# Nanobody edits against a gene transfer agent family protein

The target, a gene transfer agent family protein from Hyphomicrobiales, presented a largely helical site with nonpolar side chains close to charged ones. A binder had to cover the greasy surface without leaving buried polar groups short of partners. All structures and binding effects described here were computed, not measured.

Target sequence: MSGSAKTPPLEWADGTYEFALRWGELSELQDACDAGPFVILARLASNQWRVEDIASTIRLGLIGGGTEPSKALKLVKTYVEGRPPAENVSLARGILETSIMGAPQDQPGEAPAPEAESD

Starting nanobody (VHH): QLQLVESGGGLVQAGGSMRLSCAASGSLSGYLVGWHRQAPGKQRELVAAILNDKIYYDDSVKGRFTISRDNTKNTVYLQMNSLKVEDTAVYYCARHGRVSRGGKSYWGQGTQVTVSS

This is the structural model for those sequences.
């Protein structure tokens, strides 16, 4: 169902979770953050994020990744909203990057990481 | 260590145009590349960004600014038209890495853009 836009299993919070933002989750995310997914990603990457950009991305990512909605809400309340927001910026970025661009290493011809190839 | 160098800034009259360039010492392909600006006394803000075929513009610059990329030259451009006094700022380019590769952001040193009335 969510193959191309799904993260691998990630250790986070109290367990291991998969995250995905499919069309339905992306639509809800746009409403929650009052911005399109690319704008949300750009805000996260540039440290101009809002707390909803972090919390809603992770909650909806859990749901798209197969976590039951009531459990996703409880996890976010405990491990995102109950923690300093900056702790979860990288996770939120990764979820959105995967949704927008697919998994980082899956596509033939995609350029290797520039940091590894810096002159 | 990636290096980013902005150029093209300077003094311009309101209503004028200016093109900024951001030359990178490594690839920009597949990365979120953004132009940011910081006016005196204000926080740095995202003005425009490009990721593959996706482009973002802040509402304050839509229709006036155009971001583009030349992957063969590892360069990103910001064409600024119909410039206003409120566009006065130091403009920075940045490359934001994917989280799977550390998520490191690289910033240029900035180029001053001053719009006079």
């Amino acid at each position: 169902m969510s193959g191309s836009a799904k993260t691998p299993p990630l250790e986070w919070a109290d367990g291991t979770y998969e995250f995905a933002l499919r069309w339905g989750e992306l639509s809800e995310l746009q409403d929650a953050c009052d911005a399109g997914p690319f704008v949300i990603l750009a805000r996260l990457a540039s440290n101009q994020w809002r707390v909803e950009d972090i919390a809603s991305t992770i909650r909806l990512g859990l749901i798209g990744g197969g976590t039951e909605p009531s459990k996703a809400l409880k996890l976010v309340k405990t491990y995102v909203e109950g923690r300093p927001p900056a702790e979860n910026v990288s996770l939120a970025r990764g979820i959105l990057e995967t949704s927008i661009m697919g998994a980082p290493q899956d596509q033939p011809g995609e350029a290797p990481a520039p940091e590894a190839e810096s002159d | 260590q990636l290096q980013l160098v902005e150029s093209g800034g300077g003094l311009v009259q309101a209503g004028g145009s200016m093109r900024l360039s951001c030359a990178a010492s490594g690839s920009l392909s597949g990365y979120l590349v953004g132009w940011h600006r910081q006016a005196p006394g204000k926080q740095r803000e995202l003005v425009a960004a490009i990721l593959n075929d996706k482009i973002y513009y802040d509402d304050s610059v839509k229709g006036r600014f155009t971001i583009s990329r030349d992957n063969t030259k590892n360069t990103v451009y910001l064409q600024m038209n119909s410039l206003k006094v409120e566009d006065t700022a130091v403009y920075y380019c940045a490359r934001h890495g994917r989280v799977s590769r550390g998520g490191k952001s690289y910033w240029g040193q900035g180029t001053q853009v001053t719009v006079s009335s």

Numbering runs sequentially along each chain and follows no antibody scheme. Each variant was made from, and compared with, the working design, meaning the best binder up to that point.

## V99Y

Val99, in the binder's CDR3, lay against target Ser90, Arg93 and Glu97 and made a backbone hydrogen bond to Glu97. Tyrosine was predicted to weaken binding. The variant had no reliable pose, so crowding by the large ring was only a possible explanation.

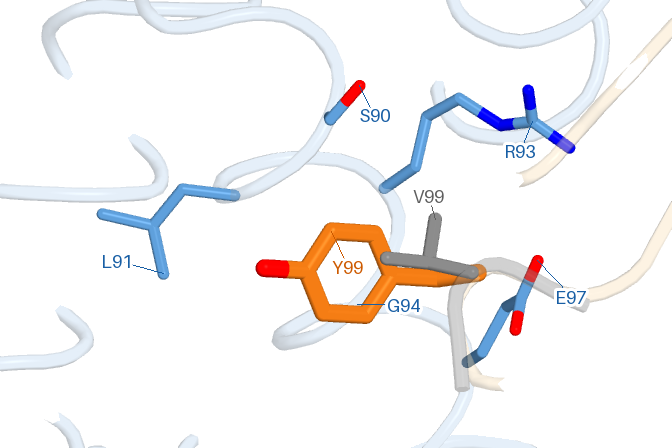
V99Y is shown with the old side chain in gray, the new one in orange, and target residues including Ser90, Arg93 and Glu97 in blue. Here and below, any dashes link polar atoms that lie close in one sampled model; only those that persist from model to model count as bonds in the text.

## Y56N

In CDR2, Tyr56 rested on target Phe38 and Val39. Computed binding went down with asparagine. The complex could not be modelled with confidence, but a short polar amide would probably cover this nonpolar pair less well than a ring.

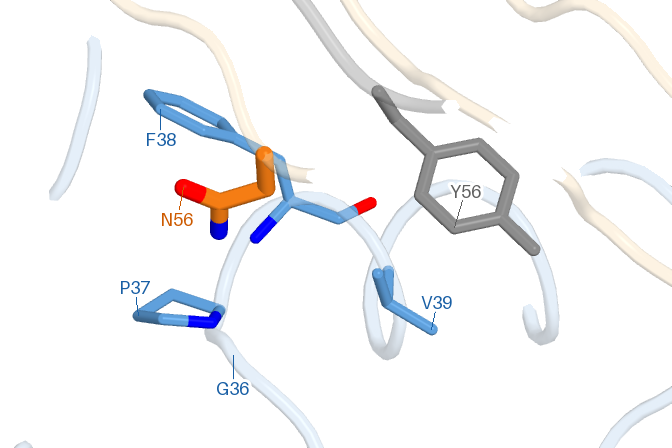
Y56N is shown beside target Pro37, Phe38 and Val39.

## K54F

Lys54, also in CDR2, touched target Phe38. Phenylalanine was predicted to be tolerated without benefit, so lysine stayed. The ring kept the Phe38 contact and reached target Ile100, while binder Lys104 met target Asp119. Extra contacts alone did not make a better design.

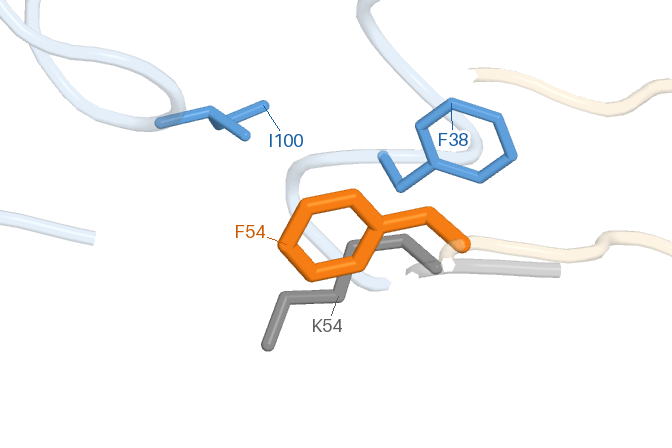
K54F is shown with target Phe38 and Ile100.

## G103W

Gly103 in CDR3 hydrogen-bonded through its backbone to target Arg93. Tryptophan was predicted to destabilize the complex. No dependable pose emerged; the loop may have needed glycine's small size or its unusual backbone freedom.

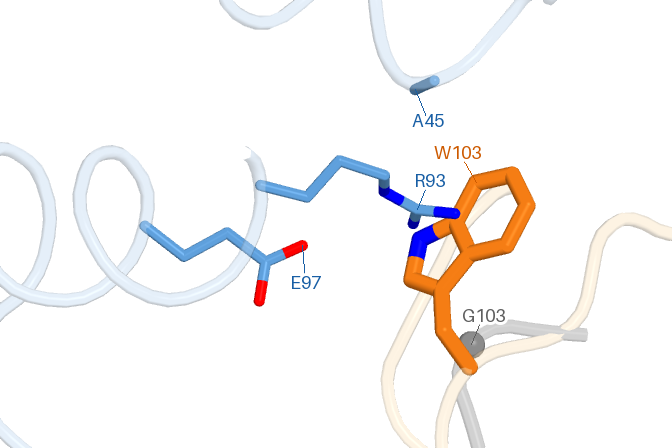
G103W is laid onto the earlier design's pose, near target Ala45, Arg93 and Glu97.

## S100F

Ser100 in CDR3 only grazed target Pro104. Phenylalanine was predicted to strengthen binding, and S100F entered the working design. The ring lay against target Thr7, Leu10 and Gly94, and binder Arg101 gained contact with Pro104. The larger side chain probably buried surface that serine could not reach.

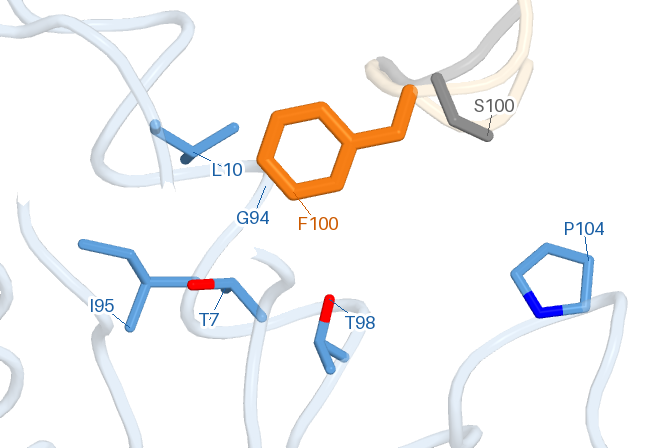
S100F is shown among target Thr7, Leu10, Gly94 and Pro104.

## G103F

In the new working design, binder Gly103 made only slight contact with target Arg93. Phenylalanine was predicted to be severely damaging. Its placement was uncertain, but the result, like that for tryptophan, suggested that this part of the loop could not accommodate a bulky ring.

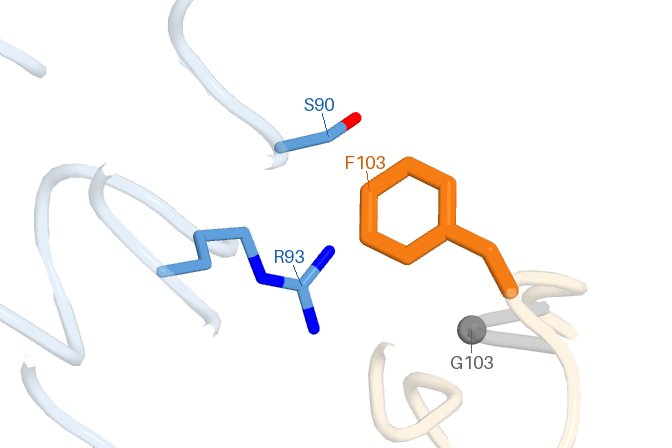
G103F is shown near target Ser90 and Arg93.

## H96F

His96 in CDR3 now just brushed target Ala45 and Arg93. Computed binding went up with phenylalanine, and the edit was kept. The new ring settled on target Ala45 and Ser46, where a wholly nonpolar group plausibly suited the alanine methyl better.

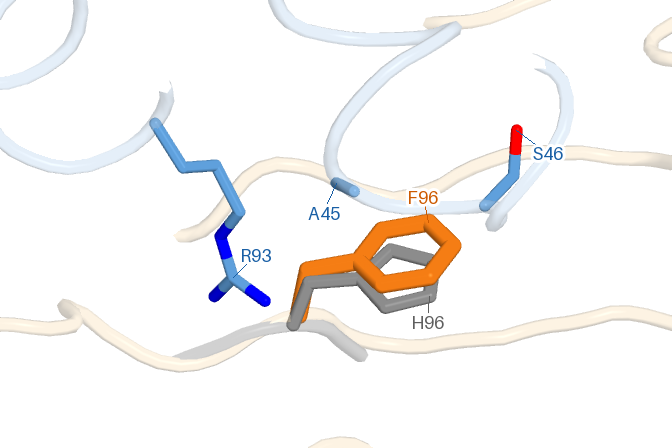
H96F is shown with target Ala45, Ser46 and Arg93.

## R101L+S105D

In CDR3, Arg101 touched target Pro104 and formed a salt bridge with target Asp106, while Ser105 scarcely reached target Arg93. Together, the edits were predicted to be advantageous, and both were carried forward.

Leu101 retained the Pro104 contact, and Asp105 formed a salt bridge with Arg93. Elsewhere, binder Tyr31 met target Pro112, binder Arg98 lost its salt bridge to target Glu97, and binder Val99 lost packing against target Gly94 and Glu97. The new charge pair or the nonpolar partner for proline may have outweighed the losses, but neither edit was tried alone.

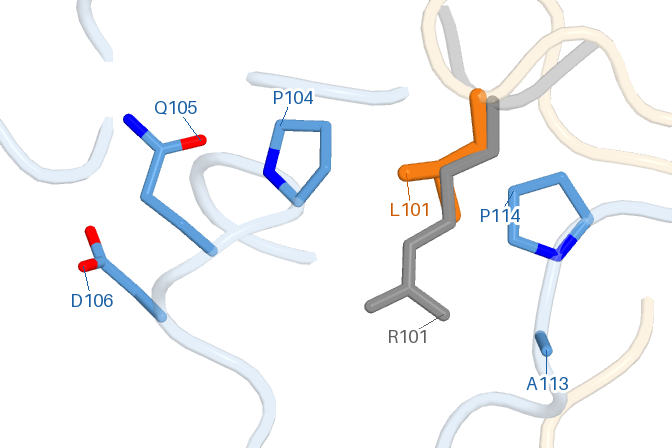
R101L is shown near target Pro104, Gln105 and Asp106.

## F100L

Binder Phe100 contacted target Leu10 and Gly94. Leucine left computed binding about level, and phenylalanine was retained. Leu100 touched both residues and target Thr7, while binder Tyr31 lost target Pro112. Nonpolar bulk appeared to matter more here than aromaticity.

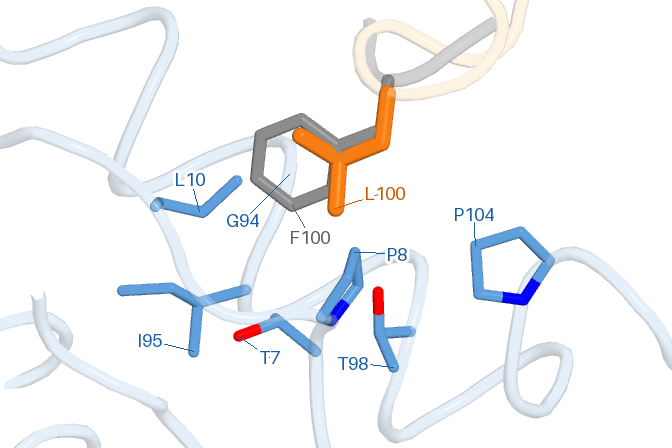
F100L is shown among target Thr7, Leu10 and Gly94.

## K54V

Binder Lys54 still leaned on target Phe38. Valine was predicted to weaken binding, although it also touched Phe38 and binder Arg98 regained its salt bridge to target Glu97. A short side chain branched close to the backbone may have covered the ring less well than lysine's methylene chain.

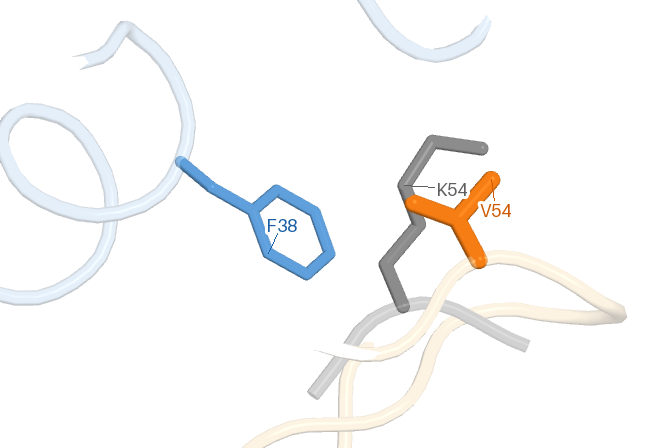
K54V is shown beside target Phe38.

## K54L

Leucine next replaced the same lysine against target Phe38. This edit was predicted to stabilize the complex and joined the working design. Leu54 kept the Phe38 contact, while binder Tyr31 lost target Pro112. Leucine probably offered more reach than valine without bringing a charge onto nonpolar surface.

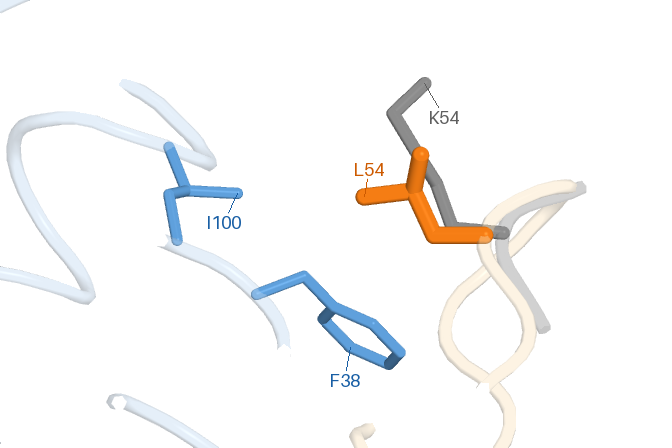
K54L is shown with target Phe38 and Ile100.

## L54W

Binder Leu54, resting on target Phe38, was enlarged to tryptophan. Computed binding fell. The indole still touched Phe38, and the salt bridge from binder Arg98 to target Glu97 returned, so the contacts did not explain the loss. Across the edits at this position, shape seemed to count for more than size.

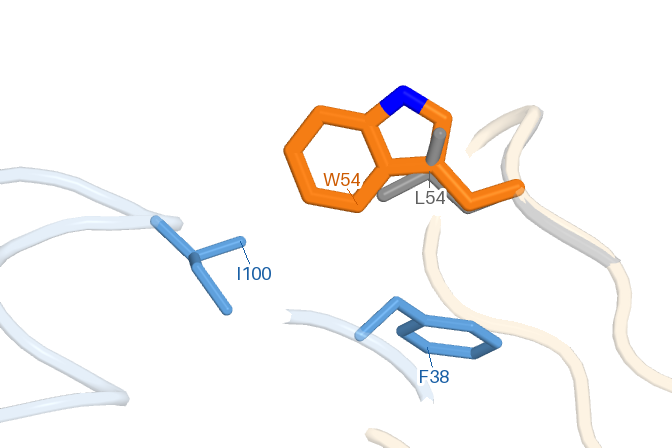
L54W is shown near target Phe38 and Ile100, with the old binder laid onto the new pose.

## F96H

Binder Phe96, which covered target Ala45 and Ser46, was returned to histidine. The reversal was predicted to be damaging. Histidine kept Ala45 but lost Ser46, supporting the idea that a nonpolar ring fitted this patch better.

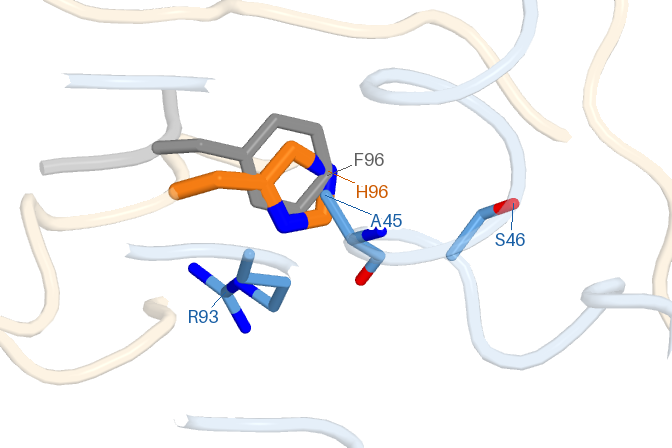
F96H is shown with target Ala45, Ser46 and Arg93.

## V99L

Binder Val99 sat against target Ser90, Arg93 and Gly94, with its backbone hydrogen-bonded to target Glu97. Leucine was predicted to destabilize the complex. It preserved these interactions except the Gly94 contact, perhaps because the longer side chain could not nestle as close to the helix.

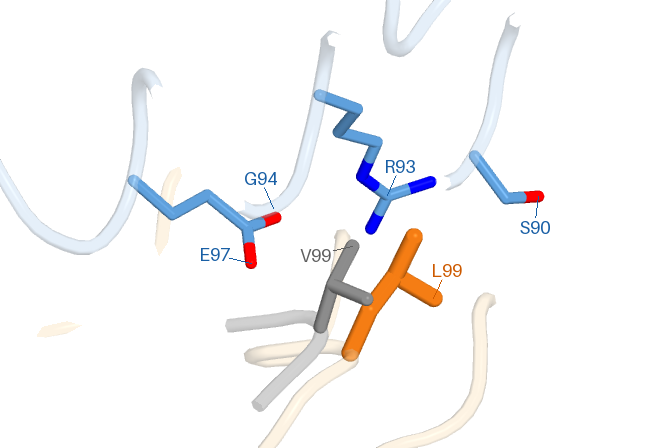
V99L is shown against target Ser90, Arg93, Gly94 and Glu97.

## V99E

Glutamate replaced the same valine beside target Ser90, Arg93 and Gly94. Computed binding went down. Yet Glu99 kept valine's contacts and added a hydrogen bond to Ser90 and a salt bridge with Arg93. Stripping water from the carboxylate may have cost more than these bonds repaid.

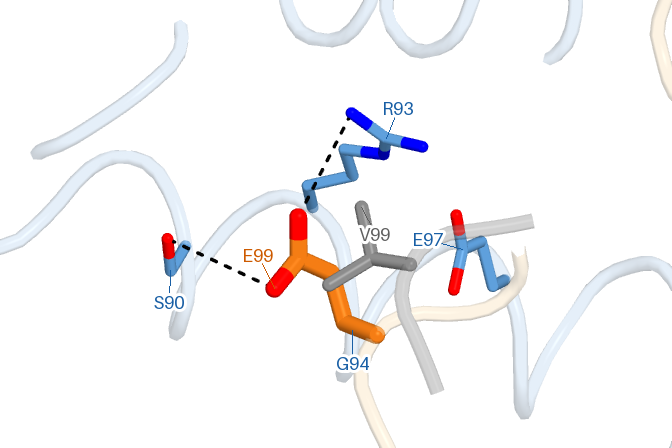
V99E is shown against target Ser90, Arg93, Gly94 and Glu97.

## F96Y+F100L

Binder Phe96 lay on target Ala45 and Ser46, and binder Phe100 on target Thr7, Leu10 and Gly94. The paired edits were predicted to weaken binding. Both positions kept their partners, Tyr96 also reached target Arg93, and binder Arg98 regained its salt bridge to target Glu97. Because F100L alone had been neutral, the tyrosine hydroxyl was the likelier cause, though that comparison came from an earlier working design.

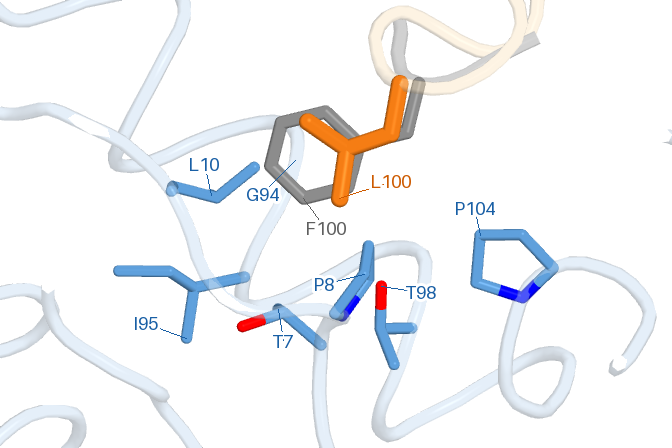
F100L, one edit of the pair, is shown among target Thr7, Leu10 and Gly94.

## Y56H

Binder Tyr56 remained on target Phe38 and Val39. Histidine was predicted to be tolerated but brought no gain, so tyrosine stayed. His56 held both contacts, while binder Leu46 lost target Ala42. Set beside the asparagine result, this suggested that a ring was the useful feature.

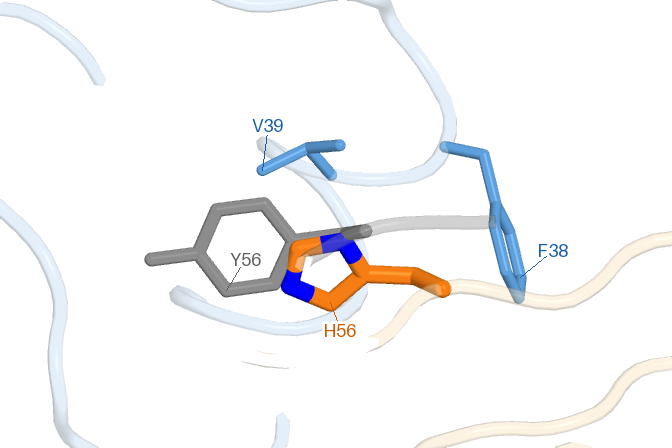
Y56H is shown beside target Phe38 and Val39.

## K54L+H96F+S100F+R101L+S105D

The best design overall carried these five edits. It was predicted to bind far more strongly than the starting nanobody, and its interface was modelled with confidence.

Final sequence: QLQLVESGGGLVQAGGSMRLSCAASGSLSGYLVGWHRQAPGKQRELVAAILNDLIYYDDSVKGRFTISRDNTKNTVYLQMNSLKVEDTAVYYCARFGRVFLGGKDYWGQGTQVTVSS

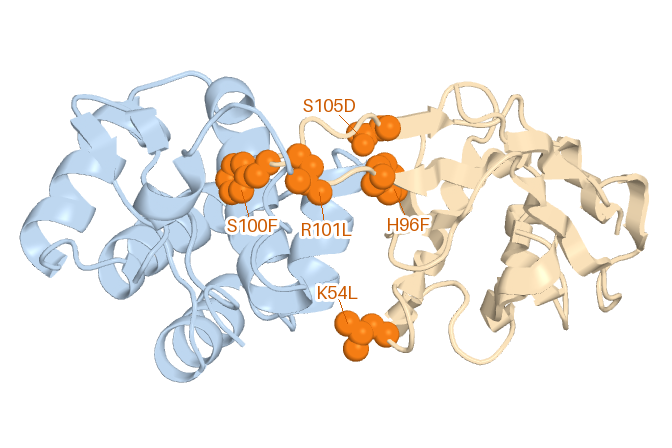
The final complex is shown with the target in pale blue, the binder in pale orange, and side chains that differ from the start as orange spheres.

## What the target wanted from a binder

The predictions favored well-fitted nonpolar cover. Binder Leu32, Leu51, Leu54 and Tyr56 gathered around target Phe38, with leucine preferred at 54 and a ring at 56. In CDR3, they favored phenylalanine at 96 over target Ala45 and Ser46, compact valine at 99 against the helix, and phenylalanine or possibly leucine at 100 beside target Leu10 and Gly94.

Binder Leu101 on target Pro104 and binder Asp105 opposite target Arg93 were favored as a pair. Hydrogen bonds involving backbone atoms also tied binder Leu46, Gly97, Arg98 and Val99 to target Gln48, Arg93, Gly102 and Glu97, respectively.

In the binder, the predictions disfavored bulky rings in place of Gly103, larger or acidic residues at 99, polar rings at 96, asparagine at 56, and valine or tryptophan at 54. An added contact or salt bridge was not by itself a dependable sign of stronger computed binding.